Engineer: The target is a gp53-like domain-containing protein from Blautia, possibly just one domain of it: VQNSALGGRAIQSGRVTITPKPNEPTMKRVTFPKPFKDKADVILTPITSVPGTTVQGVGTDNNTKDGFDAYVKRTNSTETILTWVAIGPM

The starting design is a 94-residue minibinder: LSNLSPEEAADYLEIALKYAIGLGPEVVLNIVAAARSLVIQSSFPKKEKKRLKKALRKTKKAVKKLKKEAKKKGSPDFELYNDILDIIDDALQQ

The two are predicted to dock like this:
Amino acid sequence: VQNSALGGRAIQSGRVTITPKPNEPTMKRVTFPKPFKDKADVILTPITSVPGTTVQGVGTDNNTKDGFDAYVKRTNSTETILTWVAIGPM
Amino acid sequence: LSNLSPEEAADYLEIALKYAIGLGPEVVLNIVAAARSLVIQSSFPKKEKKRLKKALRKTKKAVKKLKKEAKKKGSPDFELYNDILDIIDDALQQ
């Protein structure tokens, strides 16, 4: 593991799939494969051809050393894959 | 509804793209997909898009080398590297 250039931080990444309720922020908890030492910063992005229209937004909540809640808001119920990249102390 | 500003997201993704090469093709795929997702958003600032595209060009160069090596070894990673390059090329066309 080469974390020294990151100031003691590590990177984890993955994907989470959510079936949204139309027009309602819908969540799914993501657990990190390895817990960080403390809360991680998460970049959450949708894999979509319809950003800003049908897929209206994504967000995180309850960010801890062990995981986070991924949210997506979408105008229909189509399964939506979210890519996450987490950076935090390890 | 991002937890990070565009500048912070670009800072993290530049670093993540650099270090992902050593973490394997599945990690590279995820981080490249995240970078593309921001590049295609019309509301994401041009300055930060330019930063991400520059980082993606560097990533493309490194991934082409890894793809060539994977092909020589008959590694199943060859297919993942192709997928990664397709995503990068799409992002760079934006």
């Amino acid at each position: 593991v080469q974390n020294s250039a990151l100031g003691g931080r590590a990177i984890q990444s993955g994907r989470v799939t959510i079936t949204p309720k139309p027009n309602e922020p819908t969540m799914k908890r993501v657990t990190f494969p390895k817990p960080f030492k403390d809360k991680a910063d998460v970049i959450l992005t949708p894999i979509t051809s319809v950003p800003g229209t049908t897929v209206q937004g994504v967000g995180t909540d309850n960010n801890t050393k062990d995981g986070f809640d991924a949210y997506v808001k979408r105008t229909n119920s189509t399964e939506t894959i979210l890519t996450w990249v987490a950076i935090g102390p390890m | 509804l991002s937890n990070l500003s565009p500048e912070e997201a670009a800072d993290y993704l530049e670093i993540a793209l650099k270090y992902a090469i050593g973490l394997g093709p599945e990690v590279v795929l995820n981080i490249v997909a995240a970078a593309r997702s921001l590049v295609i958003q019309s509301s994401f600032p041009k300055k930060e898009k330019k930063r991400l595209k520059k980082a993606l060009r560097k990533t493309k160069k490194a991934v082409k080398k890894l793809k060539k090596e994977a092909k020589k070894k008959g590694s199943p990673d060859f297919e993942l590297y192709n997928d990664i390059l397709d995503i990068i090329d799409d992002a760079l066309q934006q």

How does it sit?

Analyst: The structures and binding effects are all computed, not measured, and may be mistaken. Two binder helices lie against a target surface made mostly of strands. On helix 1, Y12 hydrogen-bonds to target D41, L13 rests on target I43, and Y19 meets target A5 and L6. On helix 2, N30 hydrogen-bonds to target S13 and R15, I31 touches target V85, and A34, S37 and L38 gather around target T45, while I40 reaches target P51.

Engineer: If N30Y is made in the binder, does binding suffer?

Analyst: Yes, predicted binding suffers badly. Besides its hydrogen bonds to target S13 and R15, the asparagine fits against target G14 and T83. Tyrosine yields no reliable pose, probably because its large ring cannot reproduce that compact polar fit.

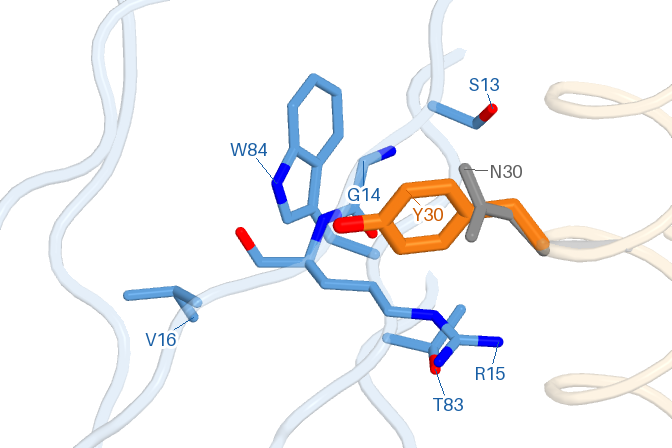
N30Y laid onto the earlier pose near target S13, R15 and T83, with the old side chain gray, the new one orange and target residues blue. In every panel, a dashed line is a polar contact in that particular model; the text follows the consensus of the predictions, so the two can differ.

Engineer: Does N30M gain or lose affinity against the incumbent, our best design so far?

Analyst: It loses a great deal of predicted affinity, and again the binder cannot be placed with confidence. Methionine is flexible but lacks the amide, which suggests that hydrogen bonding matters here as well as size.

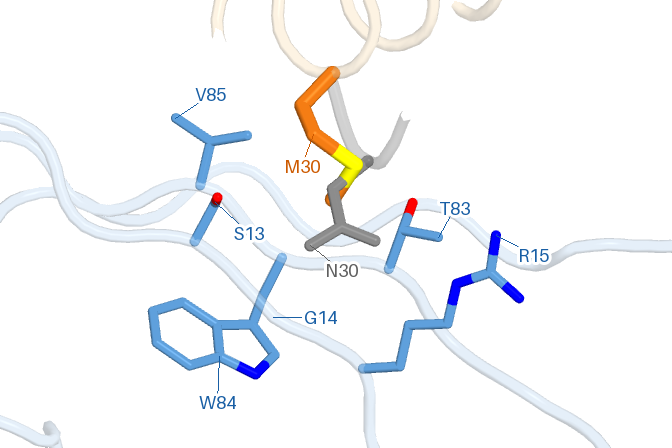
N30M beside target S13, G14, R15 and T83.

Engineer: Is S37M an upgrade?

Analyst: No, it's a predicted downgrade. Binder S37 lies against target T45 and hydrogen-bonds to the backbone of target P46. The methionine design has no dependable pose. A longer side chain with no hydroxyl plausibly fits poorly so close to the target's backbone.

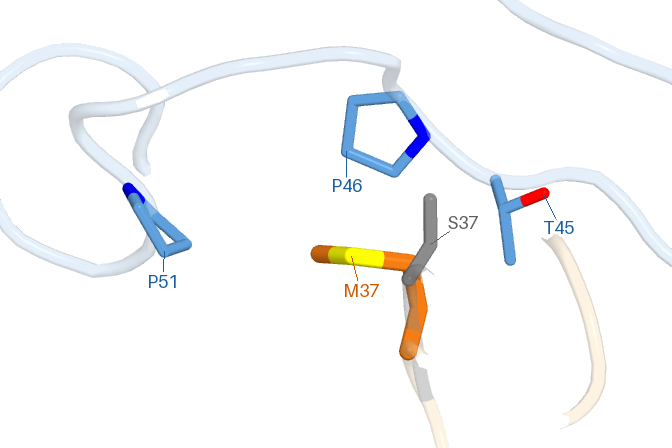
S37M with target T45, P46 and P51.

Engineer: Is binding worse or better with L38Y?

Analyst: Worse, as modelled. Leucine touches target T45, whereas tyrosine contacts target I43 instead. Binder S37 also loses its bond to target P46, and binder I40 leaves target P51, so the ring may displace this stretch of helix 2.

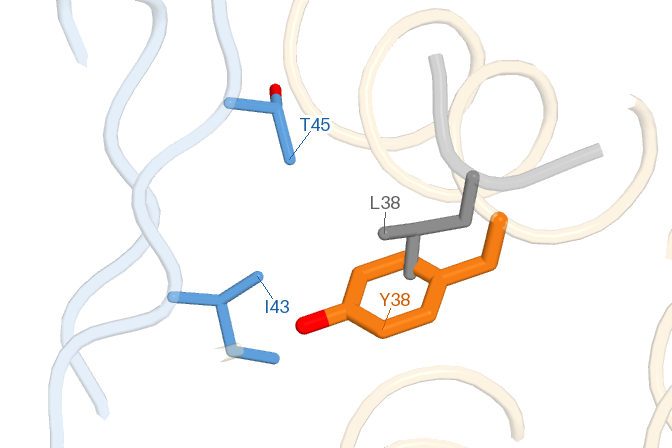
L38Y near target I43 and T45.

Engineer: Which binds more tightly, the Y19E design or the incumbent?

Analyst: The Y19E design is predicted to, and it becomes the incumbent. Tyrosine contacts A5 and L6 in a target loop, while glutamate keeps only L6. The contacts alone don't explain the gain, though a charged group may suit this spot better than an aromatic ring.

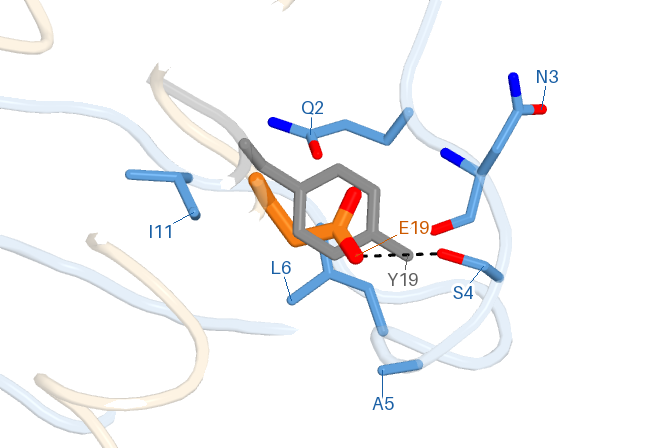
Y19E with target Q2, A5, L6 and I11.

Engineer: If N3Q is added, does binding suffer?

Analyst: No, it is expected to hold steady. N3, in the binder's opening loop, hydrogen-bonds to target T60, while the longer glutamine finds no lasting partner. That bond seems dispensable, but with no gain, the incumbent keeps N3.

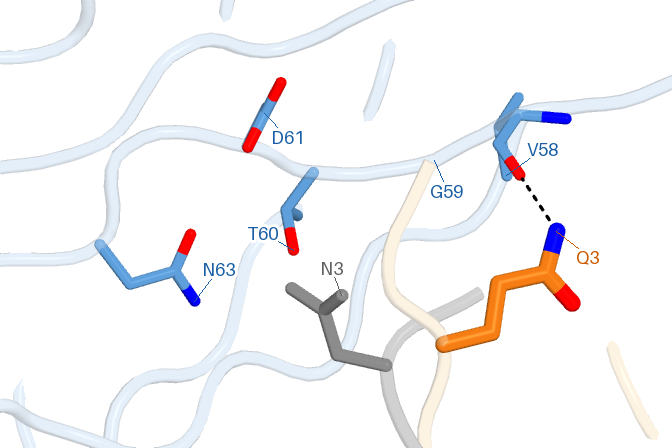
N3Q near target G59, T60 and D61.

Engineer: Does V27E gain or lose affinity?

Analyst: It gains predicted affinity, making Y19E+V27E the incumbent. Both side chains only graze target S13 from helix 2, so no new contact accounts for it. Glutamate may simply be more comfortable than valine at the interface's watery edge.

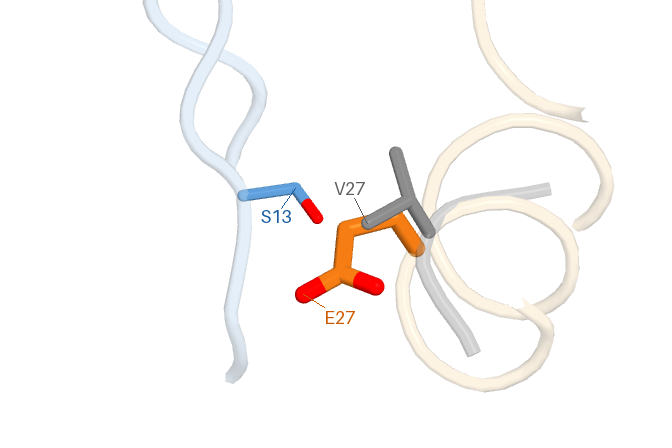
V27E beside target S13.

Engineer: Is L1M an upgrade on that?

Analyst: No, the prediction is a sideways move, so L1 stays. In the incumbent, this terminal leucine lies on target G59 and D61, while methionine merely brushes target K39. The leucine's contacts apparently contribute little.

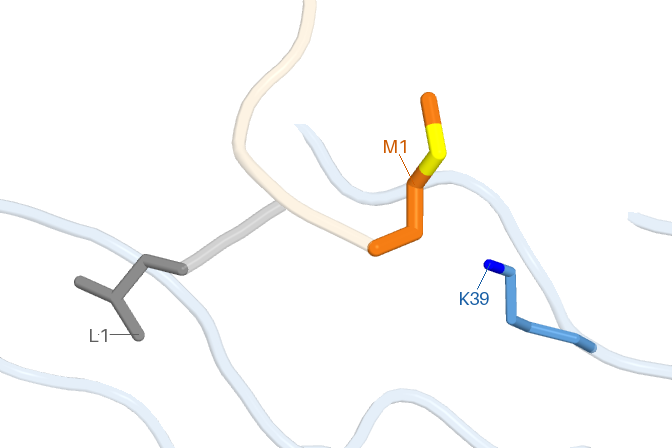
L1M near target K39, with the old binder laid onto the new pose.

Engineer: Is binding worse or better with E26D?

Analyst: Neither; modelled binding is essentially unchanged, and E26 stays. Neither residue at this helix 2 position engages the target consistently, and shortening the side chain preserves its charge.

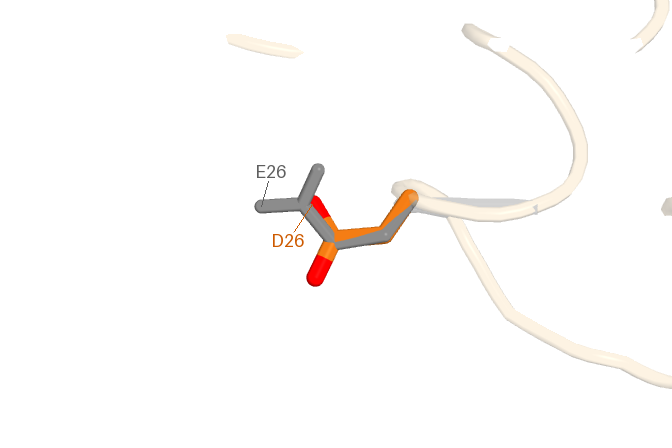
E26D, with no target residue close enough to draw.

Engineer: Which binds more tightly, the N30I design or the incumbent?

Analyst: The incumbent, by a wide predicted margin. Isoleucine cannot make asparagine's hydrogen bonds to target S13 and R15, and no trustworthy pose emerges. Since it is much closer to asparagine in size than tyrosine is, the missing amide looks like the common problem at this position.

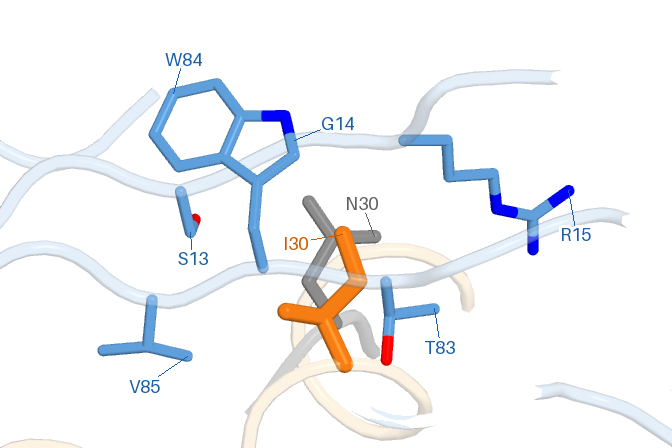
N30I with target S13, G14, R15 and T83.

Engineer: If A34L is made, does binding suffer?

Analyst: Yes, severely, according to the prediction. Alanine on helix 2 lightly touches target T45, T83 and V85. Leucine presses against these, plus target I43 and W84. New hydrogen bonds link binder Y12 to target R9, the binder's N30 backbone to target T83, and binder S37 to target T45, but S37 loses its bond to target P46. The extra bulk may force a less favorable seating, despite the added contacts.

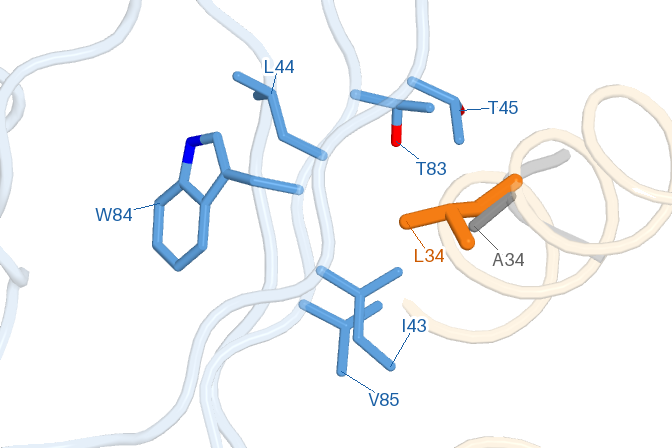
A34L among target I43, T45, T83, W84 and V85.

Engineer: Does L13K gain or lose affinity?

Analyst: Computed affinity drops sharply. Leucine on helix 1 makes a hydrophobic contact with target I43, and with lysine the pose becomes uncertain. The likely cost is burying a charge against a nonpolar side chain.

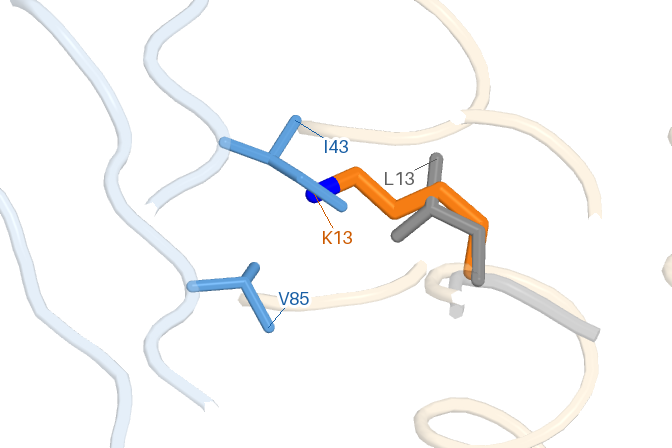
L13K laid onto the earlier pose beside target I43 and V85.

Engineer: Is A33S an upgrade?

Analyst: Yes, it's a predicted upgrade, and the incumbent becomes Y19E+V27E+A33S. Alanine and serine both skim target R15 and T83 from helix 2. A hydroxyl may suit those polar neighbors, but no new hydrogen bond appears, so the cause is unclear.

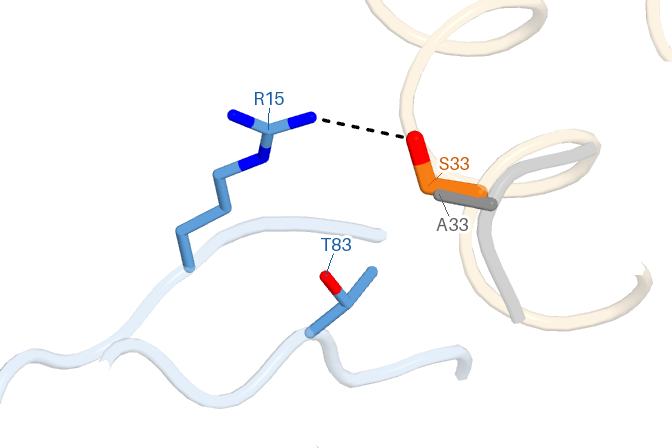
A33S beside target R15 and T83.

Engineer: Is binding worse or better with S37I?

Analyst: Much worse, as modelled. Isoleucine contacts target T45 and P46 but cannot make serine's hydrogen bond to the P46 backbone. The backbone of binder S2 also loses a bond to target T60. Together with S37M, this suggests that hydrophobic contact cannot replace the small hydroxyl side chain.

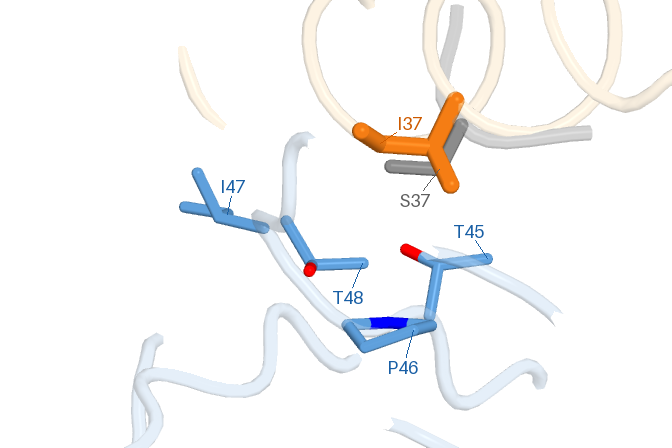
S37I with target T45, P46, I47 and T48.

Engineer: Which binds more tightly, the E19M design or the incumbent?

Analyst: The incumbent is predicted to. Its glutamate now touches target L6 and I11. Methionine does the same, and binder Y12 even gains a hydrogen bond to target R9, so the contacts leave the loss unexplained. With glutamate ahead of both tyrosine and methionine, charge or polarity may be what counts.

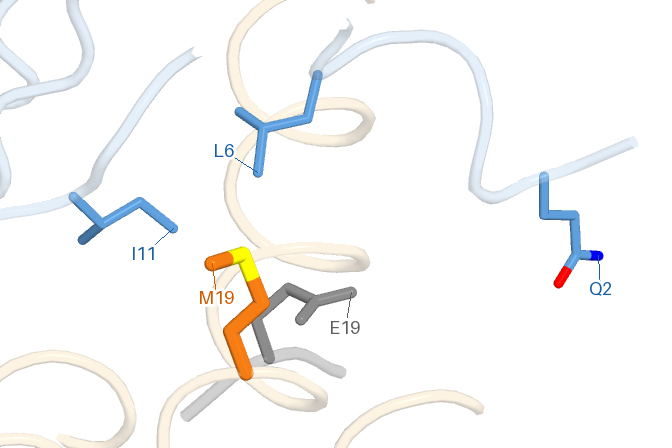
E19M near target Q2, L6 and I11.

Engineer: If I15Q is made, does binding suffer?

Analyst: Yes, it is expected to weaken. Isoleucine on helix 1 sits against target A5, whereas glutamine meets target L6, and the backbone bond from binder S2 to target T60 disappears. Nonpolar contact with the alanine may help seat the helix.

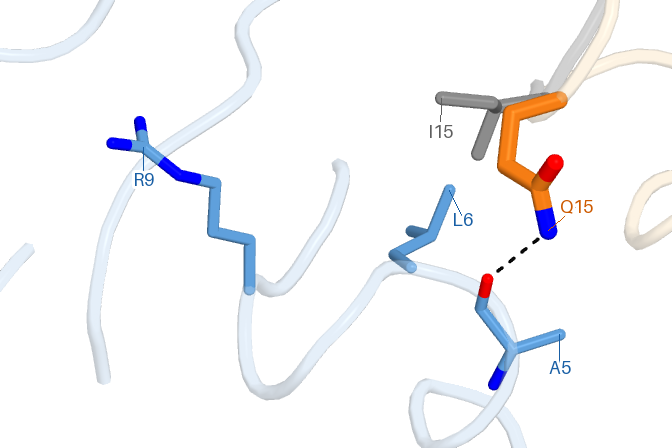
I15Q with target A5, L6 and R9.

Engineer: Which design comes out best overall?

Analyst: Y19E+V27E+A33S, which has a confidently modelled interface and is predicted to bind far better than the start: LSNLSPEEAADYLEIALKEAIGLGPEEVLNIVSAARSLVIQSSFPKKEKKRLKKALRKTKKAVKKLKKEAKKKGSPDFELYNDILDIIDDALQQ

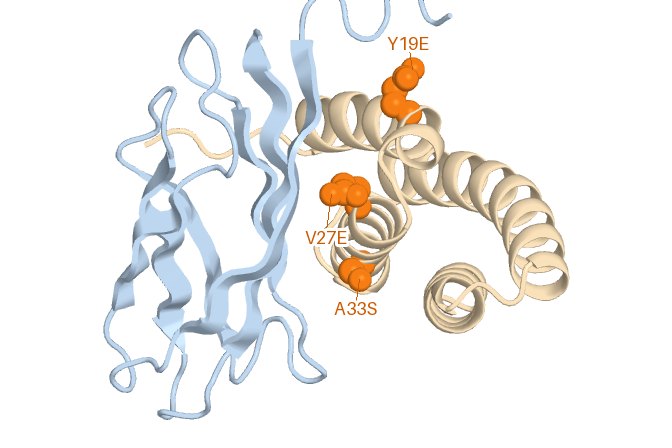
The final complex, with the target pale blue, the binder pale orange and the Y19E+V27E+A33S side chains as orange spheres.

Engineer: So what does this target want from a binder?

Analyst: The predictions favor compact hydrogen-bonding side chains on helix 2: asparagine at binder position 30 for target S13 and R15, and serine at 37 for the target's P46 backbone. Alongside them go nonpolar contacts, with leucine at 13 on target I43, isoleucine at 15 on target A5, leucine at 38 on target T45, and a small alanine at 34. Binder S2, L4, Y12, L23 and I31 also contact the target in the final model, though no substitution tests them.

The predicted gains come from more polar residues around that core, namely glutamate at 19 and 27 and serine at 33, while the substitutions at 1, 3 and 26 make little difference. The predictions disfavor hydrophobic replacements at 19, 30 or 37, added bulk at 34 or 38, a charge at 13, and a polar amide at 15.